Biochemist: The starting design is a 73-residue minibinder against bacterial aspartyl/glutamyl-tRNA(Asn/Gln) amidotransferase subunit B.

Target: MGQQTLLWDDHREELREMRSKEESHDYRYFPEPDLSPLKVTQEQVATAIESLPELPRERCSRFKDVYELKNYDAEVLTQSAANADYFEELVGIEIDPKVAAKWVTGPLQALMNERREDARTVPVRPAKIAALIGLIERGIVSESAAKSVLVFLAQEGGNPSDIIEEQGLTQERDIGQLTSWVTEVLAKHSEEVARYRGGESRILGYLVGQVMNKSGGAADPRLARDLLIKQMSNE

Starting binder: PSFQELFELFRNEPRKILDVAREYGVDMDDAIDLLEEFLRENAKIGDPDERRAAQYYYAFYLMMMIDEALARQ

How does it sit?

Structural biologist: Its fourth helix lies against a mostly helical patch spanning target residues R202 to R225; any number above 73 belongs to the target. Binder residues Y56, Y57, F60 and Y61 form an aromatic centre, with D49, R52 and A53 meeting N213 at one end, and M63 and D67 meeting R222 at the other. F3 and E37 reach in from other helices. All structures here are computed, and each change's effect is inferred from a model's assessment of the interface, not measured.

Biochemist: The first round is Y56N. The tyrosine rests on M212, N213 and G217 and hydrogen-bonds to the G217 backbone. Is binding lost?

Structural biologist: Yes, predicted binding declines sharply, and no reliable pose emerges. Asparagine is probably too short to cover that surface or reach the backbone.

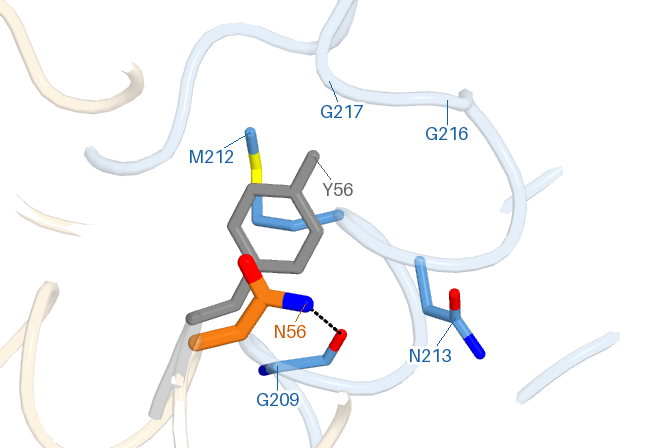
Y56N beside target M212, N213 and G217, with the old side chain gray, the new one orange and target residues blue. Here and below, any dashes link polar atoms that lie close in one sampled model; the description keeps to bonds found in a majority of the models.

Biochemist: Next is Q4M+G46E+Y61L. Q4 grazes G217, G46 has no steady partner, and Y61 lies against R202 and G205, hydrogen-bonding to the R202 backbone. Is binding increased, decreased or unchanged?

Structural biologist: Increased, by prediction, so all three substitutions enter the baseline. M4 settles against G217, E46 stays clear of the target, and L61 only brushes R202. Methionine's packing may help, but no single substitution can take the credit.

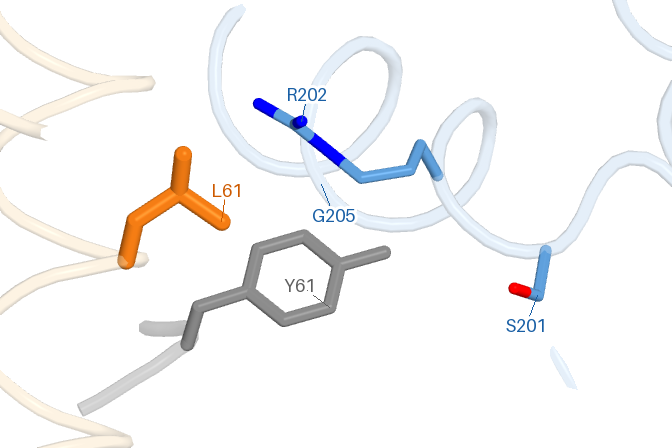
Y61L beside target S201, R202 and G205.

Biochemist: How would you characterise F3W+Y56L+F60V? F3 contacts M212 and P221, Y56 now covers G209 as well, and F60 rests on G205, V208 and R225.

Structural biologist: Very unfavourable: modelled binding suffers, and the binder has no dependable placement. Shrinking two central aromatics probably leaves gaps, though this round cannot apportion blame.

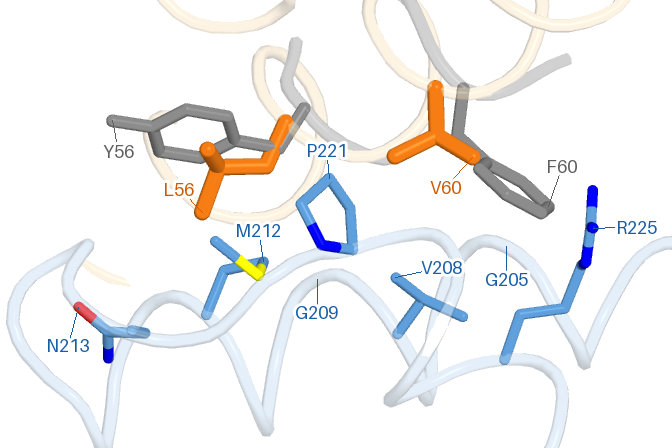
Y56L and F60V with target G205, V208, M212 and N213.

Biochemist: Would Y56P, replacing that ring and its bond to G217, make a stronger or weaker candidate?

Structural biologist: Far weaker, the prediction suggests, with no trustworthy pose. Proline supplies neither the ring's reach nor its hydroxyl, and may also distort the helix.

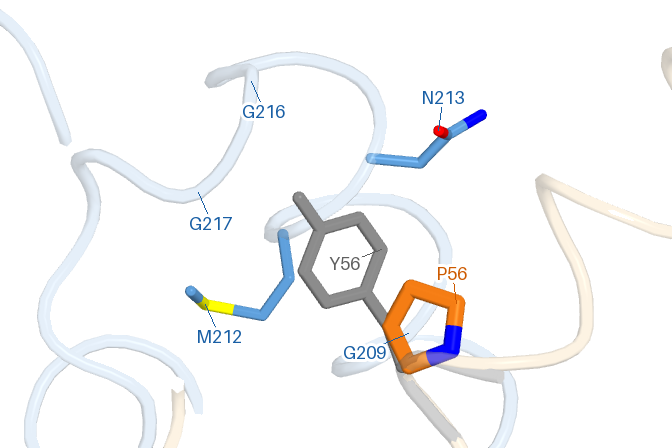
Y56P, laid onto the earlier pose, near target G209, M212, N213 and G217.

Biochemist: M4 leans on G217. Does M4F retain less affinity than the baseline?

Structural biologist: No, predicted affinity is about the same, so M4 stays. F4 finds no steady partner, while binder E50 gains a hydrogen bond to Q210. Either the G217 contact matters little or the new bond offsets its loss.

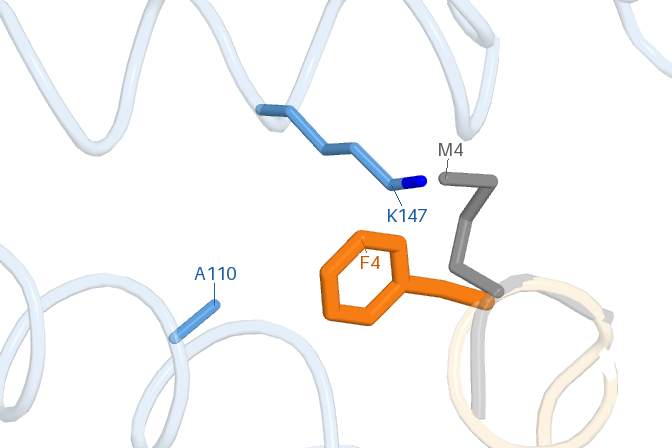
M4F, with the old binder laid onto the new pose, near target A110 and K147.

Biochemist: E37 forms a salt bridge with R202. Is binding lost with E37D?

Structural biologist: No, it is essentially preserved in the model, and we keep E37. The shorter aspartate loses the bridge, and Y57's hydrogen bond to R202 goes too. Both seem dispensable, perhaps because water competes well for exposed polar groups.

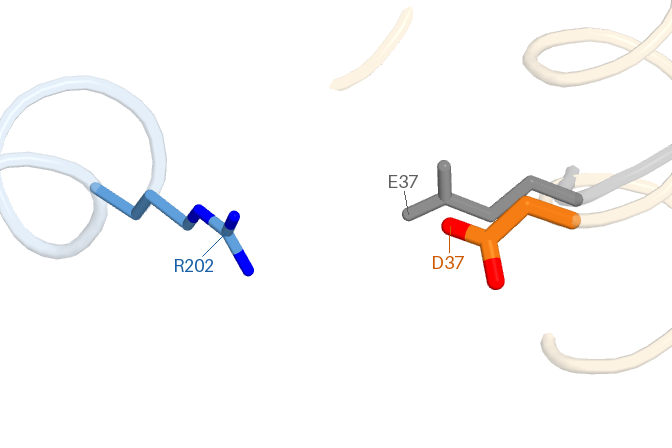
E37D beside target R202.

Biochemist: Besides bonding to R202, Y57 lies over G205 and Y206. How do you classify Y57N?

Structural biologist: Predicted binding is roughly unchanged, as is the baseline. N57 still covers G205 and Y206 and hydrogen-bonds to the Y206 backbone, while L61 closes onto R202. This position apparently needs no ring.

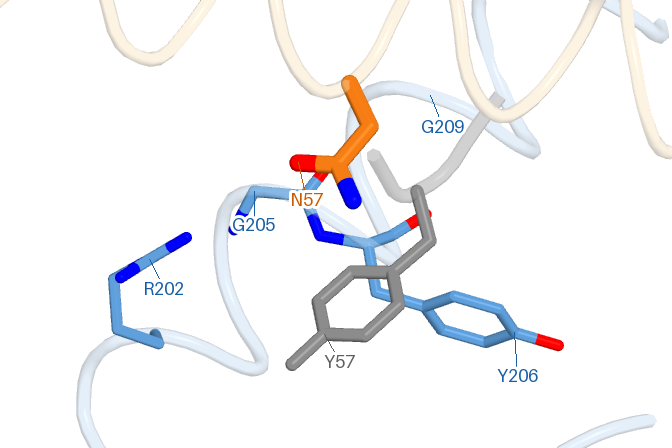
Y57N with target R202, G205, Y206 and G209.

Biochemist: D49 hydrogen-bonds to N213 through backbone and side chain, R52 bonds to it too, and M63 contacts P221 and R222. What is the effect of D49N+R52I+M63H?

Structural biologist: Strongly unfavourable for computed binding, and the binder adopts a different pose. N49 keeps only the backbone bond, I52 merely rests against N213, and H63 hardly reaches R222. Weakening both ends of the helix could explain it, though the individual effects are unresolved.

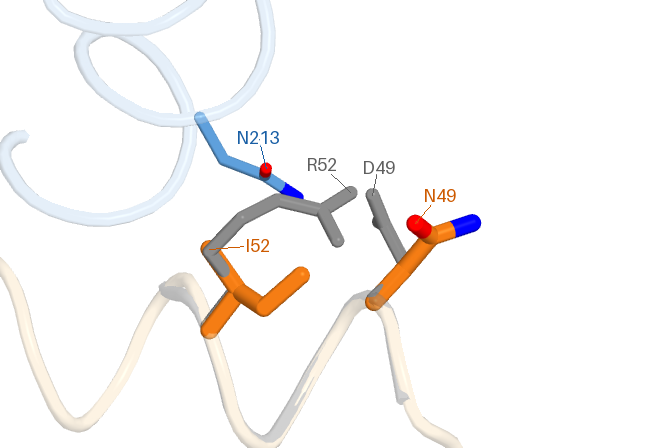
D49N and R52I near target N213, with the old binder laid onto the new pose.

Biochemist: Is F3L+E37D+R52K a stronger or weaker candidate? The original residues meet M212 and P221, R202, and N213, respectively.

Structural biologist: Much weaker, it seems from the model. The pose shifts. L3 keeps its partners, D37 and Y57 lose their bonds to R202, and K52 only skims N213. Since E37D alone is tolerated, suspicion falls on the other two. Lysine keeps the charge but lacks arginine's broad hydrogen-bonding group.

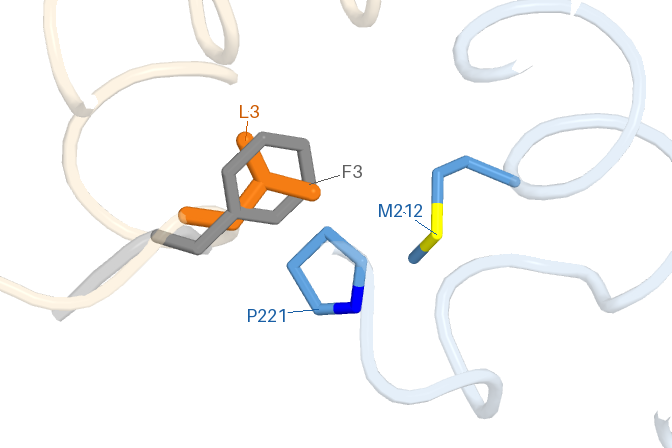
F3L near target M212 and P221, with the old binder laid onto the new pose.

Biochemist: F60 sits on G205, V208 and R225. Does F60Y hold less affinity?

Structural biologist: No, about the same is expected, and F60 remains. Tyrosine keeps the same partners, suggesting that the ring does the work and the hydroxyl is simply accommodated.

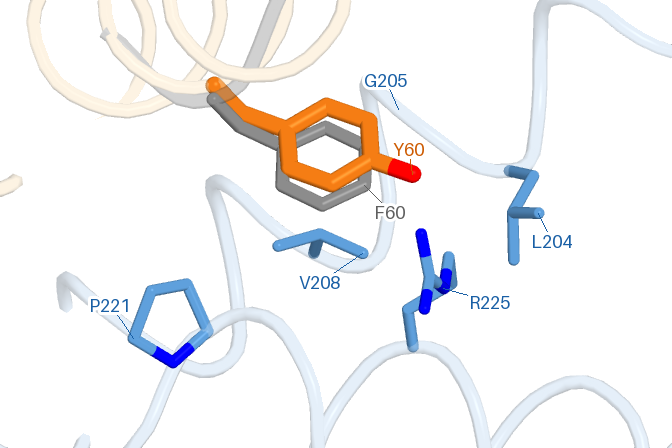
Y60 in place of F60, with target G205, V208 and R225.

Biochemist: R11 has no lasting target contact. Is binding lost with R11K?

Structural biologist: No, predicted binding holds, and R11 stays. The pose shifts, but lysine makes no steady contact either, as fits a conservative change outside the interface.

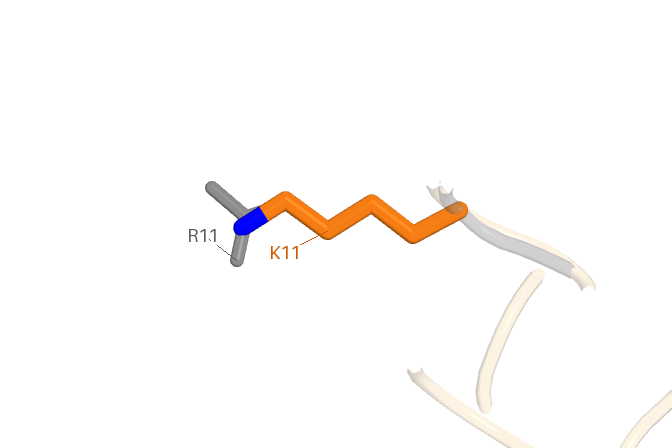
R11K, with the old binder laid onto the new pose and no target residue close enough to draw.

Biochemist: Now classify F3W alone, at the position touching M212 and P221.

Structural biologist: Modelled binding decreases. Tryptophan keeps both partners and adds G217, and E50 bonds to Q210, but the pose shifts and Y56 leaves G209. The larger ring may nudge the binder out of its seat, so extra contacts need not mean a better fit.

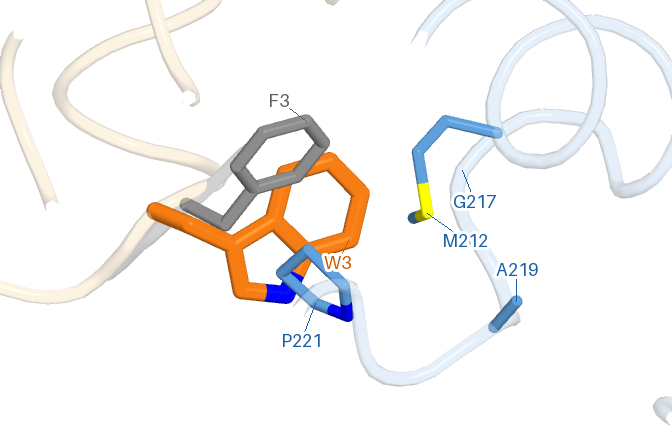
F3W with target M212, G217 and P221.

Biochemist: How would you characterise R52Y, replacing the arginine that hydrogen-bonds to N213?

Structural biologist: Highly unfavourable for predicted binding. Tyrosine scarcely touches N213. Isoleucine and lysine also lose that bond in their combinations, and this single substitution strengthens the case that arginine's reach and geometry matter.

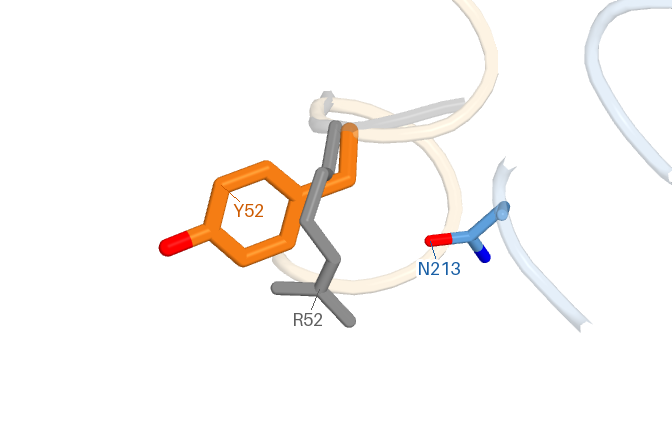
R52Y beside target N213.

Biochemist: A53 nestles against N213. Would A53Y be stronger or weaker?

Structural biologist: Far weaker by prediction, with no convincing placement. The helices probably approach too closely here to admit a ring.

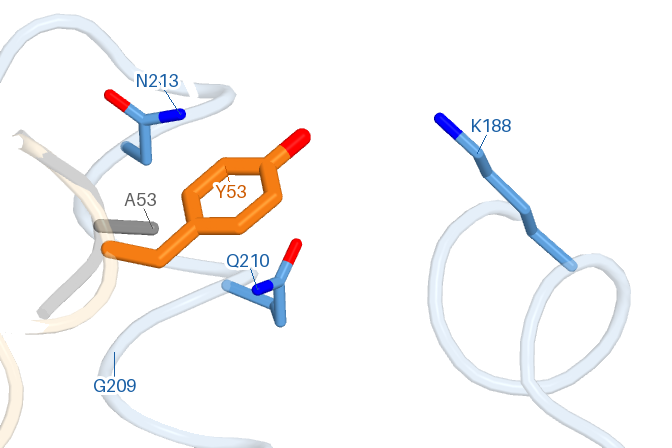
A53Y, laid onto the earlier pose, near target G209, Q210 and N213.

Biochemist: Does F60L, changing the ring over G205, V208 and R225, retain less affinity?

Structural biologist: Yes, much less in the model, which cannot place the binder reliably. Since tyrosine is tolerated, hydrophobicity alone seems insufficient. Glycine has no side chain, so G205 leaves exposed backbone that a flat ring may cover better than a branched leucine.

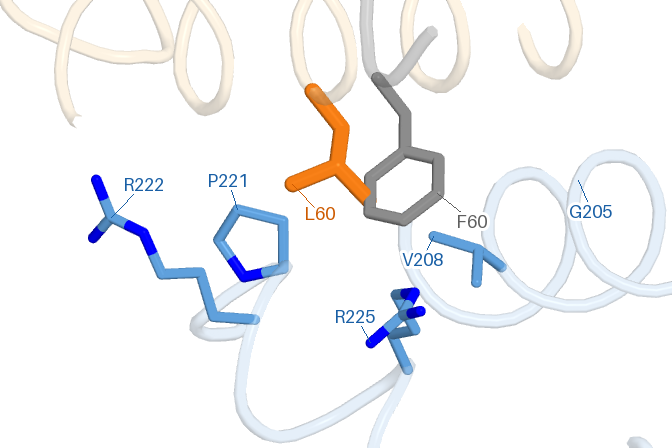
F60L with target G205, V208, P221 and R225.

Biochemist: Take F3L+Y57W+F60L. F3 meets M212 and P221, Y57 meets R202, G205 and Y206, and F60 meets G205, V208 and R225. Is binding lost?

Structural biologist: Yes, computed binding falls steeply and the pose is uncertain. F60L alone is enough to do that, so we learn little about the other two.

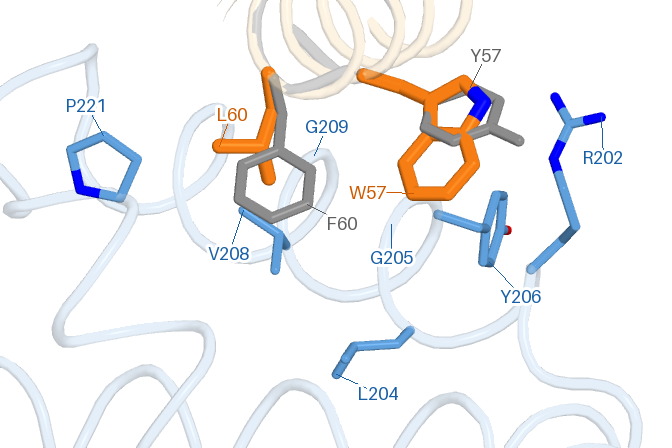
Y57W and F60L, laid onto the earlier pose, near target R202, G205, Y206 and V208.

Biochemist: Y56 spans G209, M212, N213 and G217. Does Y56L alone increase binding, decrease it or leave it unchanged?

Structural biologist: A large decrease is predicted, without a credible pose. Like asparagine and proline, leucine lacks both the ring and the hydroxyl that reaches G217. These variants cannot tell us which matters more.

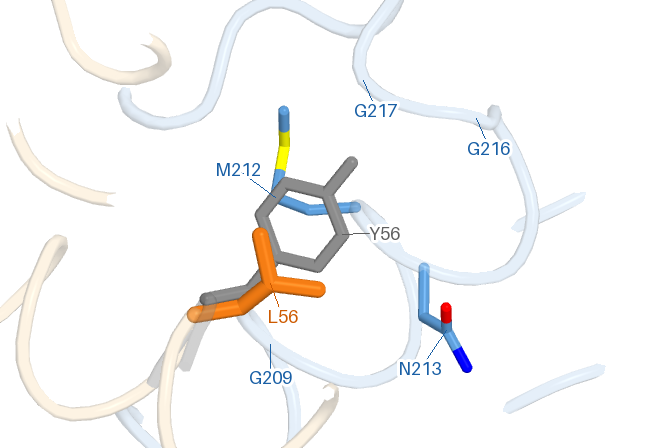
Y56L with target G209, M212, N213 and G217.

Biochemist: And how would you characterise Y57E, replacing the tyrosine that bonds to R202 and covers G205 and Y206?

Structural biologist: Favourable: predicted binding improves, and this becomes the baseline. E57 keeps the G205 and Y206 contacts, loses the R202 bond and leaves L61 resting on R202. That L61 contact also appears with the neutral Y57N, so it is unlikely to be the whole explanation. Negative charge near R202 may help, although E57 shows no salt bridge.

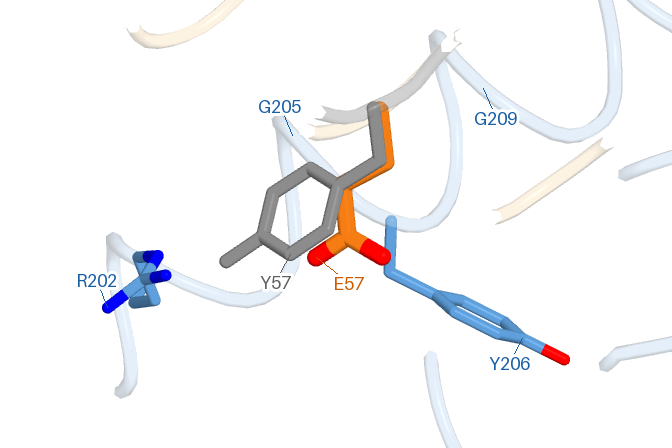
Y57E with target R202, G205, Y206 and G209.

Biochemist: Which design comes out best overall?

Structural biologist: The one carrying Q4M+G46E+Y57E+Y61L. It is predicted to bind far better than the start, with a confidently modelled interface in which binder M64 also meets R225.

Final binder: PSFMELFELFRNEPRKILDVAREYGVDMDDAIDLLEEFLRENAKIEDPDERRAAQYEYAFLLMMMIDEALARQ

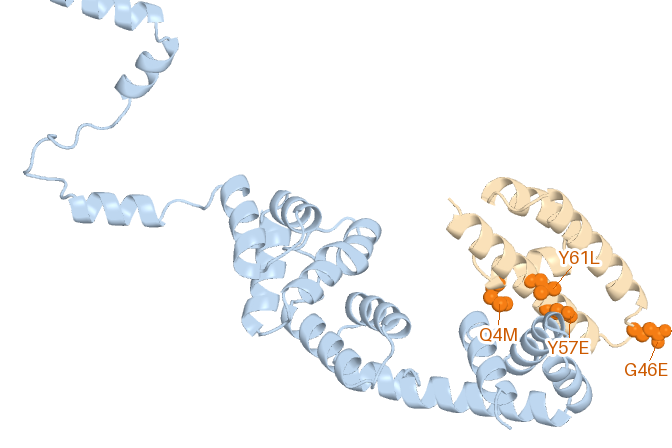
The final complex, with the target pale blue, the binder pale orange and side chains that differ from the start as orange spheres.

Biochemist: So what does this target want from a binder?

Structural biologist: The predictions favour two aromatics on a glycine-rich surface: tyrosine at binder position 56, covering G209, M212 and N213 and bonding to the G217 backbone, and phenylalanine or tyrosine at 60, over G205, V208 and R225. Beside N213 they favour arginine at 52 and a small alanine at 53. Phenylalanine suits position 3 better than tryptophan, and glutamate is the best residue tried at 57.

D49, M63 and D67 are reasonable to keep for their contacts with N213, P221 and R222, though none is tested alone. Positions 4, 11 and 37 tolerate the swaps tried singly, and 61 can do without its ring. The things to avoid are non-aromatic replacements at 56 or 60, added bulk at 3 or 53, and loss of the hydrogen bond from 52 to N213.